# A nanobody interface with the toxin HigB

The target was HigB, the RelE-like toxin of a type II HigAB toxin-antitoxin system from Gammaproteobacteria.

Target sequence: MKVVATHRLAEAKEKFPASKTALDGWFRIMNFTDFPSELALRQSFAEMRNSGNEYWFLVPGTTLLLKAMINFKAQVAMVKDIRPGVL

Starting nanobody, numbered sequentially along its chain: QVQLQESGGGLVQAGGSLRLSCAASGSIIRTLAVGWYRQAPGKQRELVAVIYRGFRDSADSVKGRFTISRDNAKNTVYLQMDSLRPEDTAVYYCNAENVLKLGVFYWGQGTQVTVSS

The predicted pose of the binder on its target:
């Protein structure tokens, strides 16, 4: 899948430097793996939920929620927001 | 390396229309993810719309009113803004991103859009 709006990831790494490695990990999995369905995503991300095409990920090992819009047909994940939170 | 030139901003009455342009040089725009962002005074910058290949999406606040498009021959991305409201008043920024490399993105200088009641 291709991750777009990645300036939000860059900003989050500046704002939450302790989460830098975990955010890079989320990007690497998302950007370099094909996910044909929501089921396939859940095999790689234990802590996630969605409403329609909007997805929330608890970034592993952090308190950060990453919100993304995901289009499976286009294989695109757009970063919408990254902030502290709970699922 | 990649340069983005924004144009088309200005003052418009509520209910009016504007078309913003983002012309690219130094790269082929159809290979980039291109987005329009806006920042109102005292607010964080927010994504308005994005285009990448056949994918297009827009923020809920502008859905049905704003349309993003690309003209590959002119190496330009457009934001058509219809039914403008005073809350759409902001500086609008074009952003281009190389989806193959993390942290490789480019910003334009911004264009002011002011919507009067």
């Amino acid at each position: 899948m291709k991750v777009v709006a990645t300036h939000r990831l860059a900003e989050a790494k500046e704002k939450f430097p302790a989460s830098k490695t975990a955010l890079d990990g989320w990007f690497r999995i998302m950007n370099f793996t094909d996910f044909p369905s929501e089921l396939a995503l859940r095999q790689s991300f234990a802590e996630m939920r969605n409403s329609g095409n909007e997805y929330w990920f608890l970034v592993p090992g952090t308190t950060l929620l990453l919100k993304a819009m995901i289009n499976f047909k286009a294989q695109v994940a757009m970063v919408k927001d990254i902030r502290p939170g709970v699922l | 390396q990649v340069q983005l030139q924004e144009s088309g901003g200005g003052l418009v009455q509520a209910g009016g229309s504007l078309r913003l342009s983002c012309a690219a040089s130094g790269s082929i725009i159809r290979t980039l993810a291109v987005g329009w962002y806006r920042q109102a005074p005292g607010k964080q910058r927010e994504l308005v719309a994005v285009i990448y290949r056949g994918f297009r999406d827009s923020a809920d606040s502008v859905k049905g009113r704003f349309t993003i498009s690309r003209d590959n021959a002119k190496n330009t991305v457009y934001l058509q803004m219809d039914s403008l409201r005073p809350e759409d008043t902001a500086v609008y920024y074009c952003n281009a991103e190389n989806v193959l490399k993390l942290g490789v993105f480019y910003w334009g200088q911004g264009t002011q859009v002011t919507v009067s009641s």

All structures and effects on binding were computed rather than measured, with each outcome judged from a predicted interface.

## The CDR3 loop

Trial 1 made the change Val99Thr in the binder's CDR3. The starting design could not be placed reliably on HigB, so the valine had no assignable contacts. The variant scored about level with the start and was not kept. Its placement was also uncertain, and exchanging a methyl group for a hydroxyl made no evident difference.

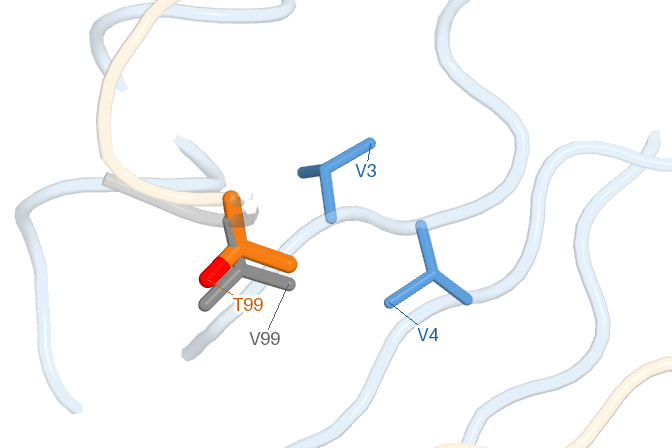
Binder change Val99Thr near target Val3 and Val4, with the old side chain in gray, the new one in orange and the target's residues in blue. Throughout, dashed lines are the polar contacts of just the one model drawn; the text counts only contacts that most of the models share.

Trial 2 tried Glu97Ile in the same loop, replacing an acid whose partners were unresolved with a branched hydrocarbon. The change was predicted to destabilize the complex and was dropped. No dependable binding geometry emerged, so contacts could not explain the loss.

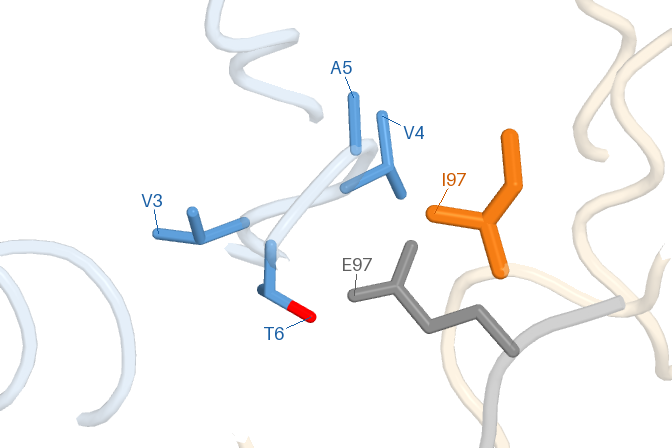
Binder change Glu97Ile beside target Val3, Val4, Ala5 and Thr6.

Trial 3 changed the same glutamate to a shorter, neutral but still polar residue, Glu97Asn. This too scored below the starting design, which remained the best design so far. The placement was again unresolved, but the two results together suggested that glutamate's length or charge mattered.

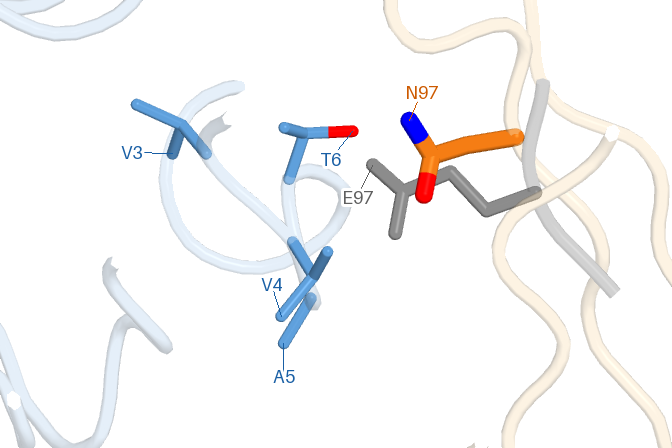
Binder change Glu97Asn with the target stretch from Val3 to Thr6.

In trial 4, Phe105Tyr added a hydroxyl to a CDR3 ring with no established contacts. Predicted stability was essentially unchanged, and phenylalanine stayed. The model still offered no trustworthy interface to interpret.

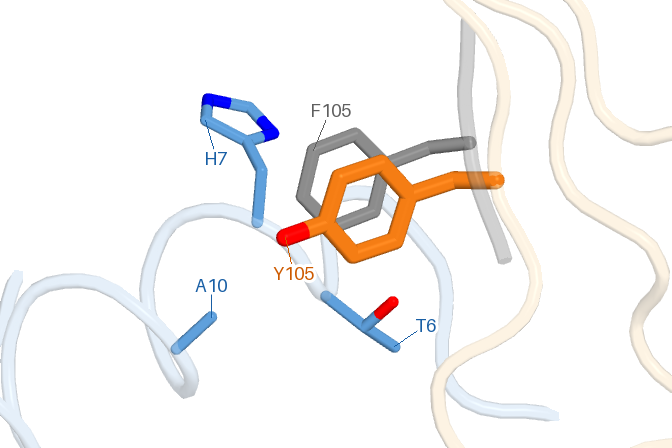
Binder change Phe105Tyr near target Thr6, His7 and Ala10.

Trial 5 introduced Leu100Glu, at another CDR3 position whose partners were unknown. It scored above the start and became the best design so far. The binder now had a well-defined placement, in which Glu100 formed a salt bridge with target Lys2. Leucine cannot pair with a positive charge, so the new carboxylate probably helped anchor the loop to this strand.

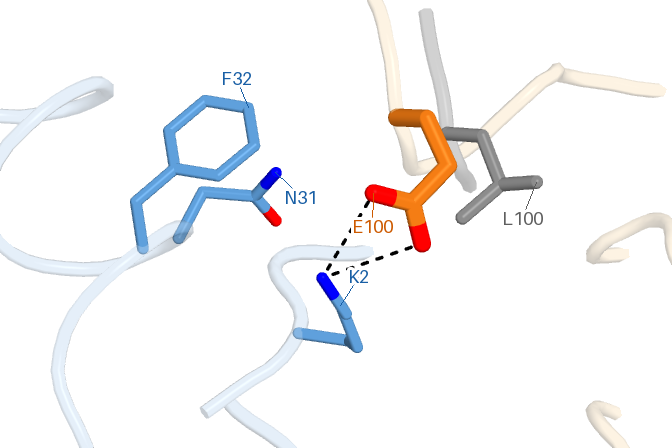
Binder change Leu100Glu with target Lys2, Asn31 and Phe32.

## CDR2 and CDR3 against the target's strands and helices

Trial 6 added Asp57Phe in CDR2, where the aspartate had rested against target Met78. The change was predicted to stabilize the complex greatly and was carried forward with Glu100. The phenylalanine kept the Met78 contact and also reached target Met69. Removing a charge from beside nonpolar methionines may have contributed, although this did not show that the ring was required or that any uncharged residue would serve.

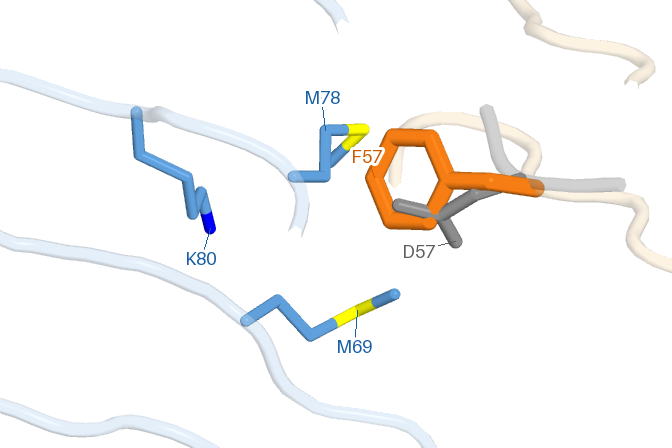
Binder change Asp57Phe beside target Met69, Met78 and Lys80.

Trial 7 made Tyr52Ser in CDR2, where the tyrosine had lain across target Lys2, Val4 and Val76. The variant scored far below the best design so far and was discarded. It could no longer be positioned with confidence. Serine retains a hydroxyl but has neither the reach nor the broad face of tyrosine, so the likely loss was the ring's cover over the valines and the lysine's hydrocarbon stem.

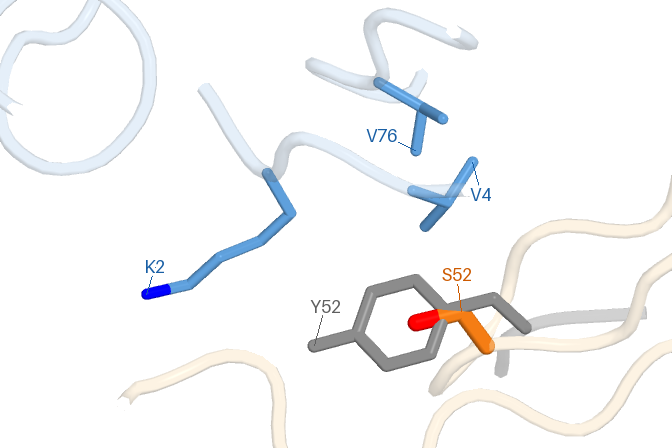
Binder change Tyr52Ser with target Lys2, Val4 and Val76.

Trial 8 shortened a CDR3 side chain with Leu102Val. The leucine had touched target Thr6, Leu9, Asp24 and Phe27. The change was predicted to destabilize the complex, and leucine was retained. Valine reached only Phe27. Elsewhere, binder Glu97 gained packing against target Thr6, but binder Tyr52 lost target Val4, and binder Val99 lost its backbone hydrogen bond to target Asn31. Valine was probably too short for this helical surface, and the neighboring contacts appeared to shift in response.

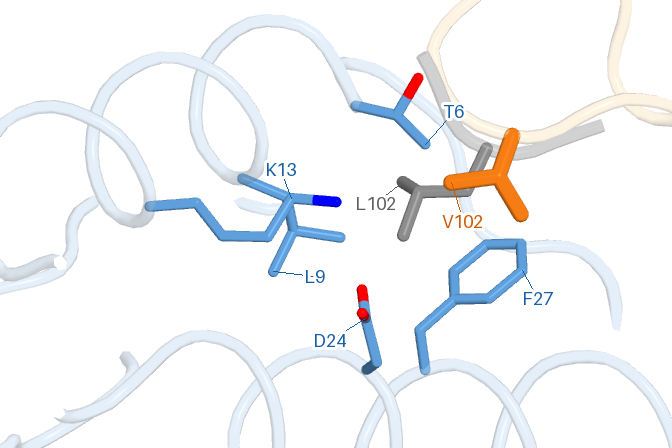
Binder change Leu102Val among target Thr6, Leu9, Lys13, Asp24 and Phe27.

Trial 9 tried Phe57Leu, replacing the binder ring that had contacted target Met69 and Met78. A large destabilization was predicted, and the change was rejected. With no reliable placement for the variant, contacts gave no explanation. Leucine is ordinarily a reasonable partner for methionine, so hydrophobicity alone was apparently not what this position needed.

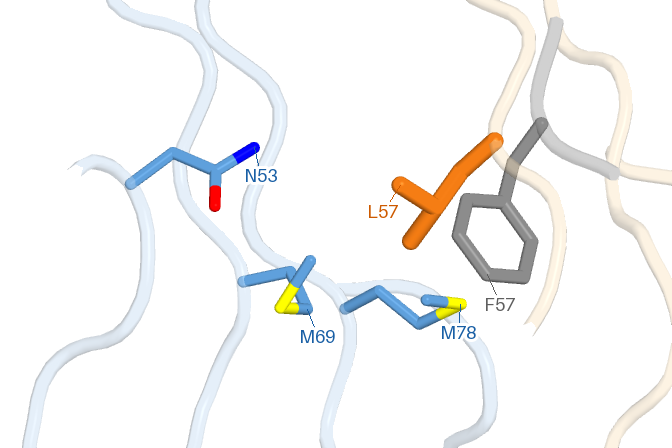
Binder change Phe57Leu near target Asn53, Met69 and Met78.

In trial 10, Phe55Val altered a nearby CDR2 ring, which had spanned target Met69, Asn71, Ala74 and Val76. The variant scored below the best design so far and was set aside. Of those partners, valine kept only Asn71. Binder Phe57 picked up target Val76, but binder Asp60 moved near the like-charged target Glu54. In CDR3, Glu97 traded packing at target Val4 and Ala5 for Thr6, and Val99 lost its hydrogen bond to target Asn31. A small branched side chain probably could not cover this wide, mostly nonpolar patch.

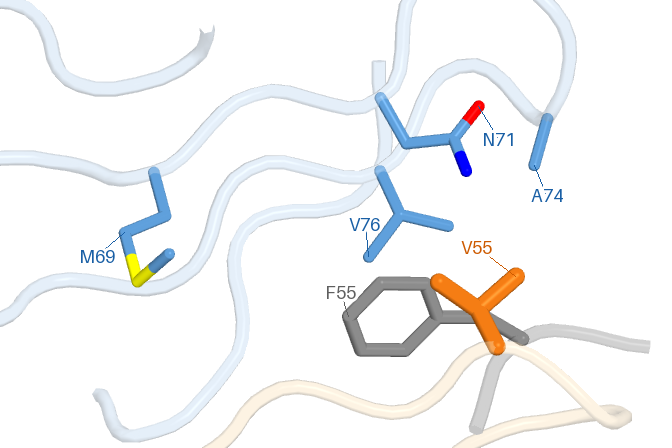
Binder change Phe55Val with target Met69, Asn71, Ala74 and Val76.

Trial 11 made Phe57Gly, removing the binder side chain that had met target Met69 and Met78. The change was predicted to stabilize the complex, and this variant became the best design so far. Glycine only grazed Met78. However, binder Leu47 now contacted target Ala5 and binder Val50 contacted target Val4, although binder Asp60 also approached target Glu54. Glycine's small size or backbone freedom may have let the surrounding surface settle against HigB, outweighing the loss of the ring's own contacts.

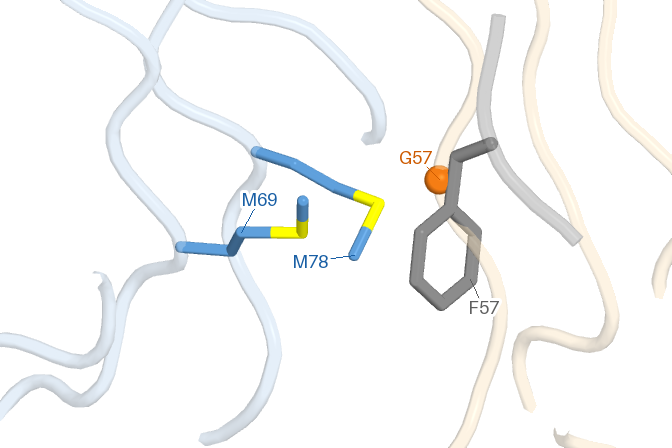
Binder change Phe57Gly beside target Met69 and Met78.

## Around target Val4, Ala5 and Thr6

Trial 12 applied Glu97Thr to the design carrying Gly57 and Glu100. Binder Glu97 had lain against target Val4 and formed hydrogen bonds to the backbone of Ala5 and Thr6 and to the Thr6 side chain. The variant scored below the best design so far and was not kept. Threonine made only marginal contact with Thr6, and those hydrogen bonds were gone, although binder Phe55 gained target Val4. A long side chain ending in hydrogen bond acceptors seemed necessary to reach this backbone, which also fitted the earlier isoleucine and asparagine results.

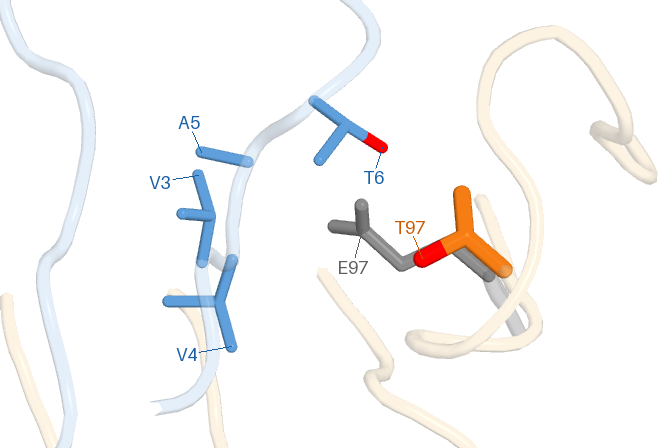
Binder change Glu97Thr alongside target Val3, Val4, Ala5 and Thr6.

Trial 13 enlarged a CDR2 residue with Val50Phe. The valine had sat against target Val4 and Met78. This change was predicted to destabilize the complex severely and was dropped. No credible binding arrangement remained, plausibly because the space between the two proteins was too tight for a rigid ring.

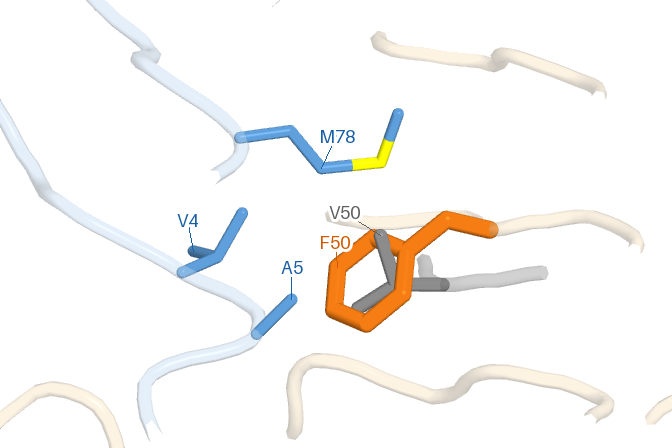
Binder change Val50Phe near target Val4, Ala5 and Met78.

Trial 14 tried Val50Leu, a smaller enlargement at the same contact with target Val4 and Met78. It scored below the best design so far, so valine stayed. Leucine kept both partners and added target Ala5, while binder Tyr37 gained a hydrogen bond to target His7 and binder Glu97 gained packing against target Thr6. In exchange, binder Leu47, Phe55 and Val99 lost their respective contacts with target Ala5, Ala74 and Lys2. Extra bulk probably displaced its neighbors, consistent with the heavier penalty for phenylalanine.

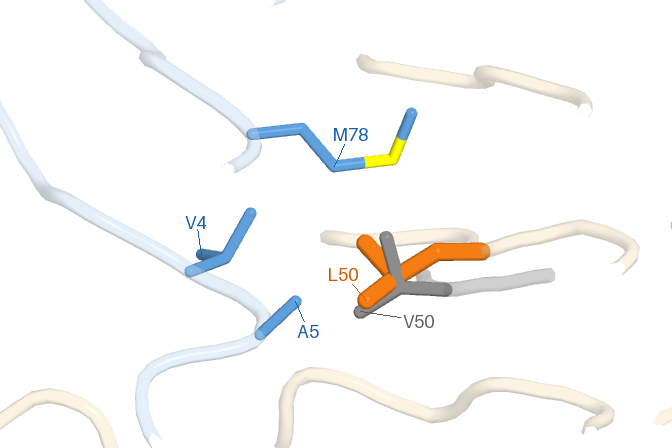
Binder change Val50Leu with target Val4, Ala5 and Met78.

## The target's methionine patch and His7 helix

Trial 15 made Gly57Asn, where the binder's glycine had only brushed target Met78. The change was predicted to destabilize the complex, and glycine was retained. Asparagine touched target Met69 and Met78, and binder Tyr37, Glu97 and Leu102 gained interactions with target His7, Thr6 and Asp24, respectively. Binder Asp60 also moved away from target Glu54. Yet the contacts that had appeared with glycine, binder Leu47 with target Ala5 and binder Val50 with target Val4, were lost. That close nonpolar fit may have been worth more than the additions.

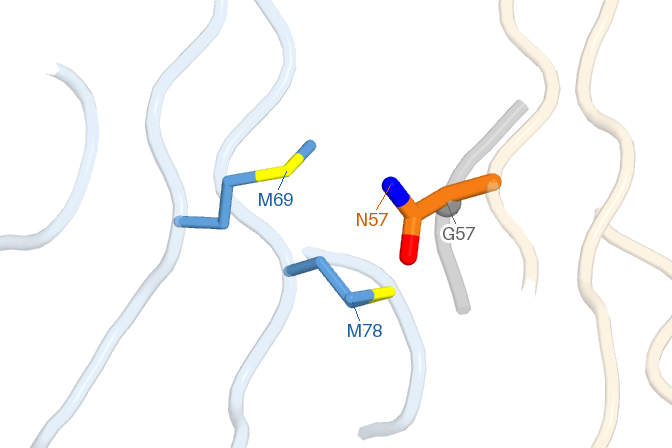
Binder change Gly57Asn beside target Met69 and Met78.

Trial 16 repeated Phe105Tyr, now in a design where the binder's ring lay against target Thr6, His7 and Ala10. The variant scored below the best design so far and was discarded. Tyrosine kept only His7, and binder Phe55 lost target Ala74. The hydroxyl may have prevented the ring from seating against the helix. Such a cost could have gone unseen in trial 4, when there was no defined fit to disturb.

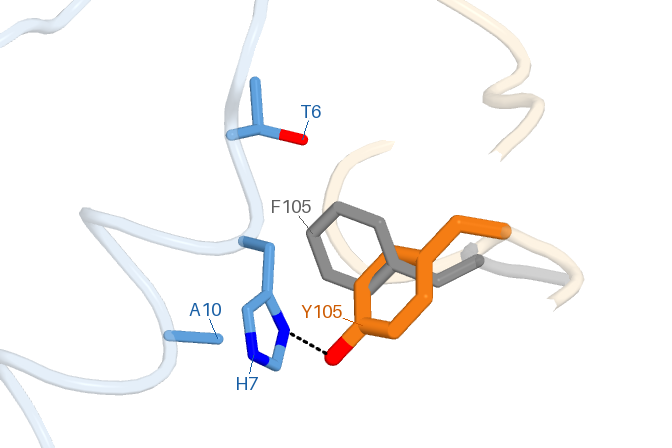
Binder change Phe105Tyr with target Thr6, His7 and Ala10.

Trial 17 introduced Phe55Asp, replacing a binder ring that by then covered target Met69, Asn71, Ala74, Val76 and Met78. The variant scored far below the best design so far and was rejected. Its position on HigB became uncertain. Aspartate both removed the ring and brought a charge to a largely nonpolar surface, which probably explained why it cost more than valine had.

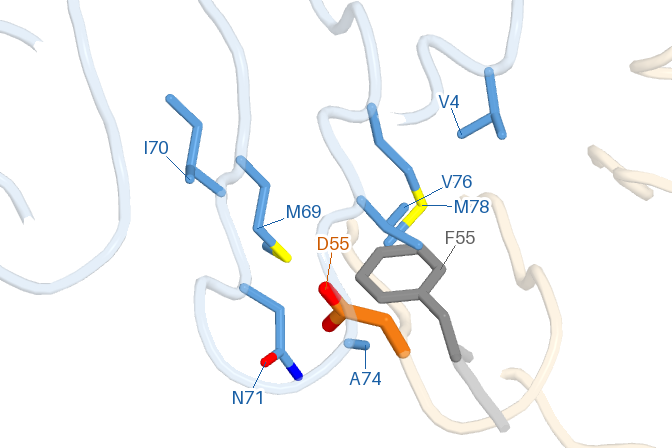
Binder change Phe55Asp among target Val4, Met69, Ile70, Asn71, Ala74, Val76 and Met78.

## The whole interface

The best design overall came from trial 11. It carried Asp57Gly/Leu100Glu, scored far above the starting nanobody and had a confidently predicted interface.

Final sequence: QVQLQESGGGLVQAGGSLRLSCAASGSIIRTLAVGWYRQAPGKQRELVAVIYRGFRGSADSVKGRFTISRDNAKNTVYLQMDSLRPEDTAVYYCNAENVEKLGVFYWGQGTQVTVSS

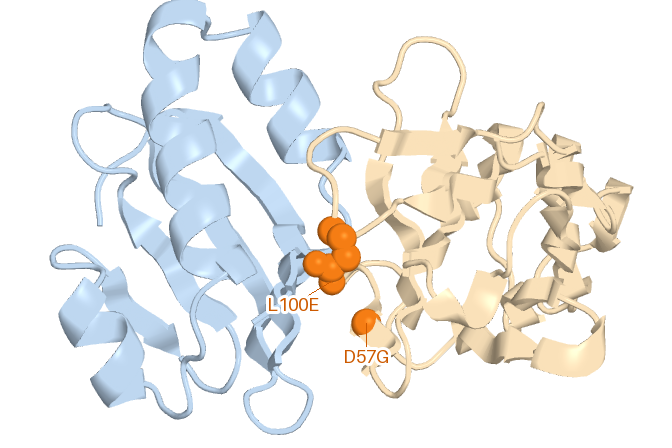
The whole final complex, with the target in pale blue, the binder in pale orange and the side chains that differ from the start as orange spheres.

On HigB's strands, the predictions favored broad aromatic side chains beside compact ones. Binder Tyr52 covered target Lys2, Val4 and Val76, and binder Phe55 covered the patch around target Met69 and Met78. Binder position 50 suited valine better than anything larger that was tried. Position 57 did best as glycine, although its variants followed no simple rule of size or hydrophobicity.

In CDR3, the predictions favored glutamate at position 97, for hydrogen bonds to target Ala5 and Thr6, and at position 100, for a salt bridge to target Lys2. Against the helices they favored nonpolar residues, with binder Leu102 at target Phe27 and binder Phe105 at target His7 and Ala10. The framework also took part, including Tyr37 and Trp107 against target His7 and Asp60 in salt bridges with target Lys67 and Lys80, but no trial tested those positions.

The changes to avoid, according to the predictions, were removing the binder's rings at 52 or 55, placing an acid on the methionine patch, adding bulk at 50, shortening the side chains at 97 or 102, and adding a hydroxyl to the seated ring at 105.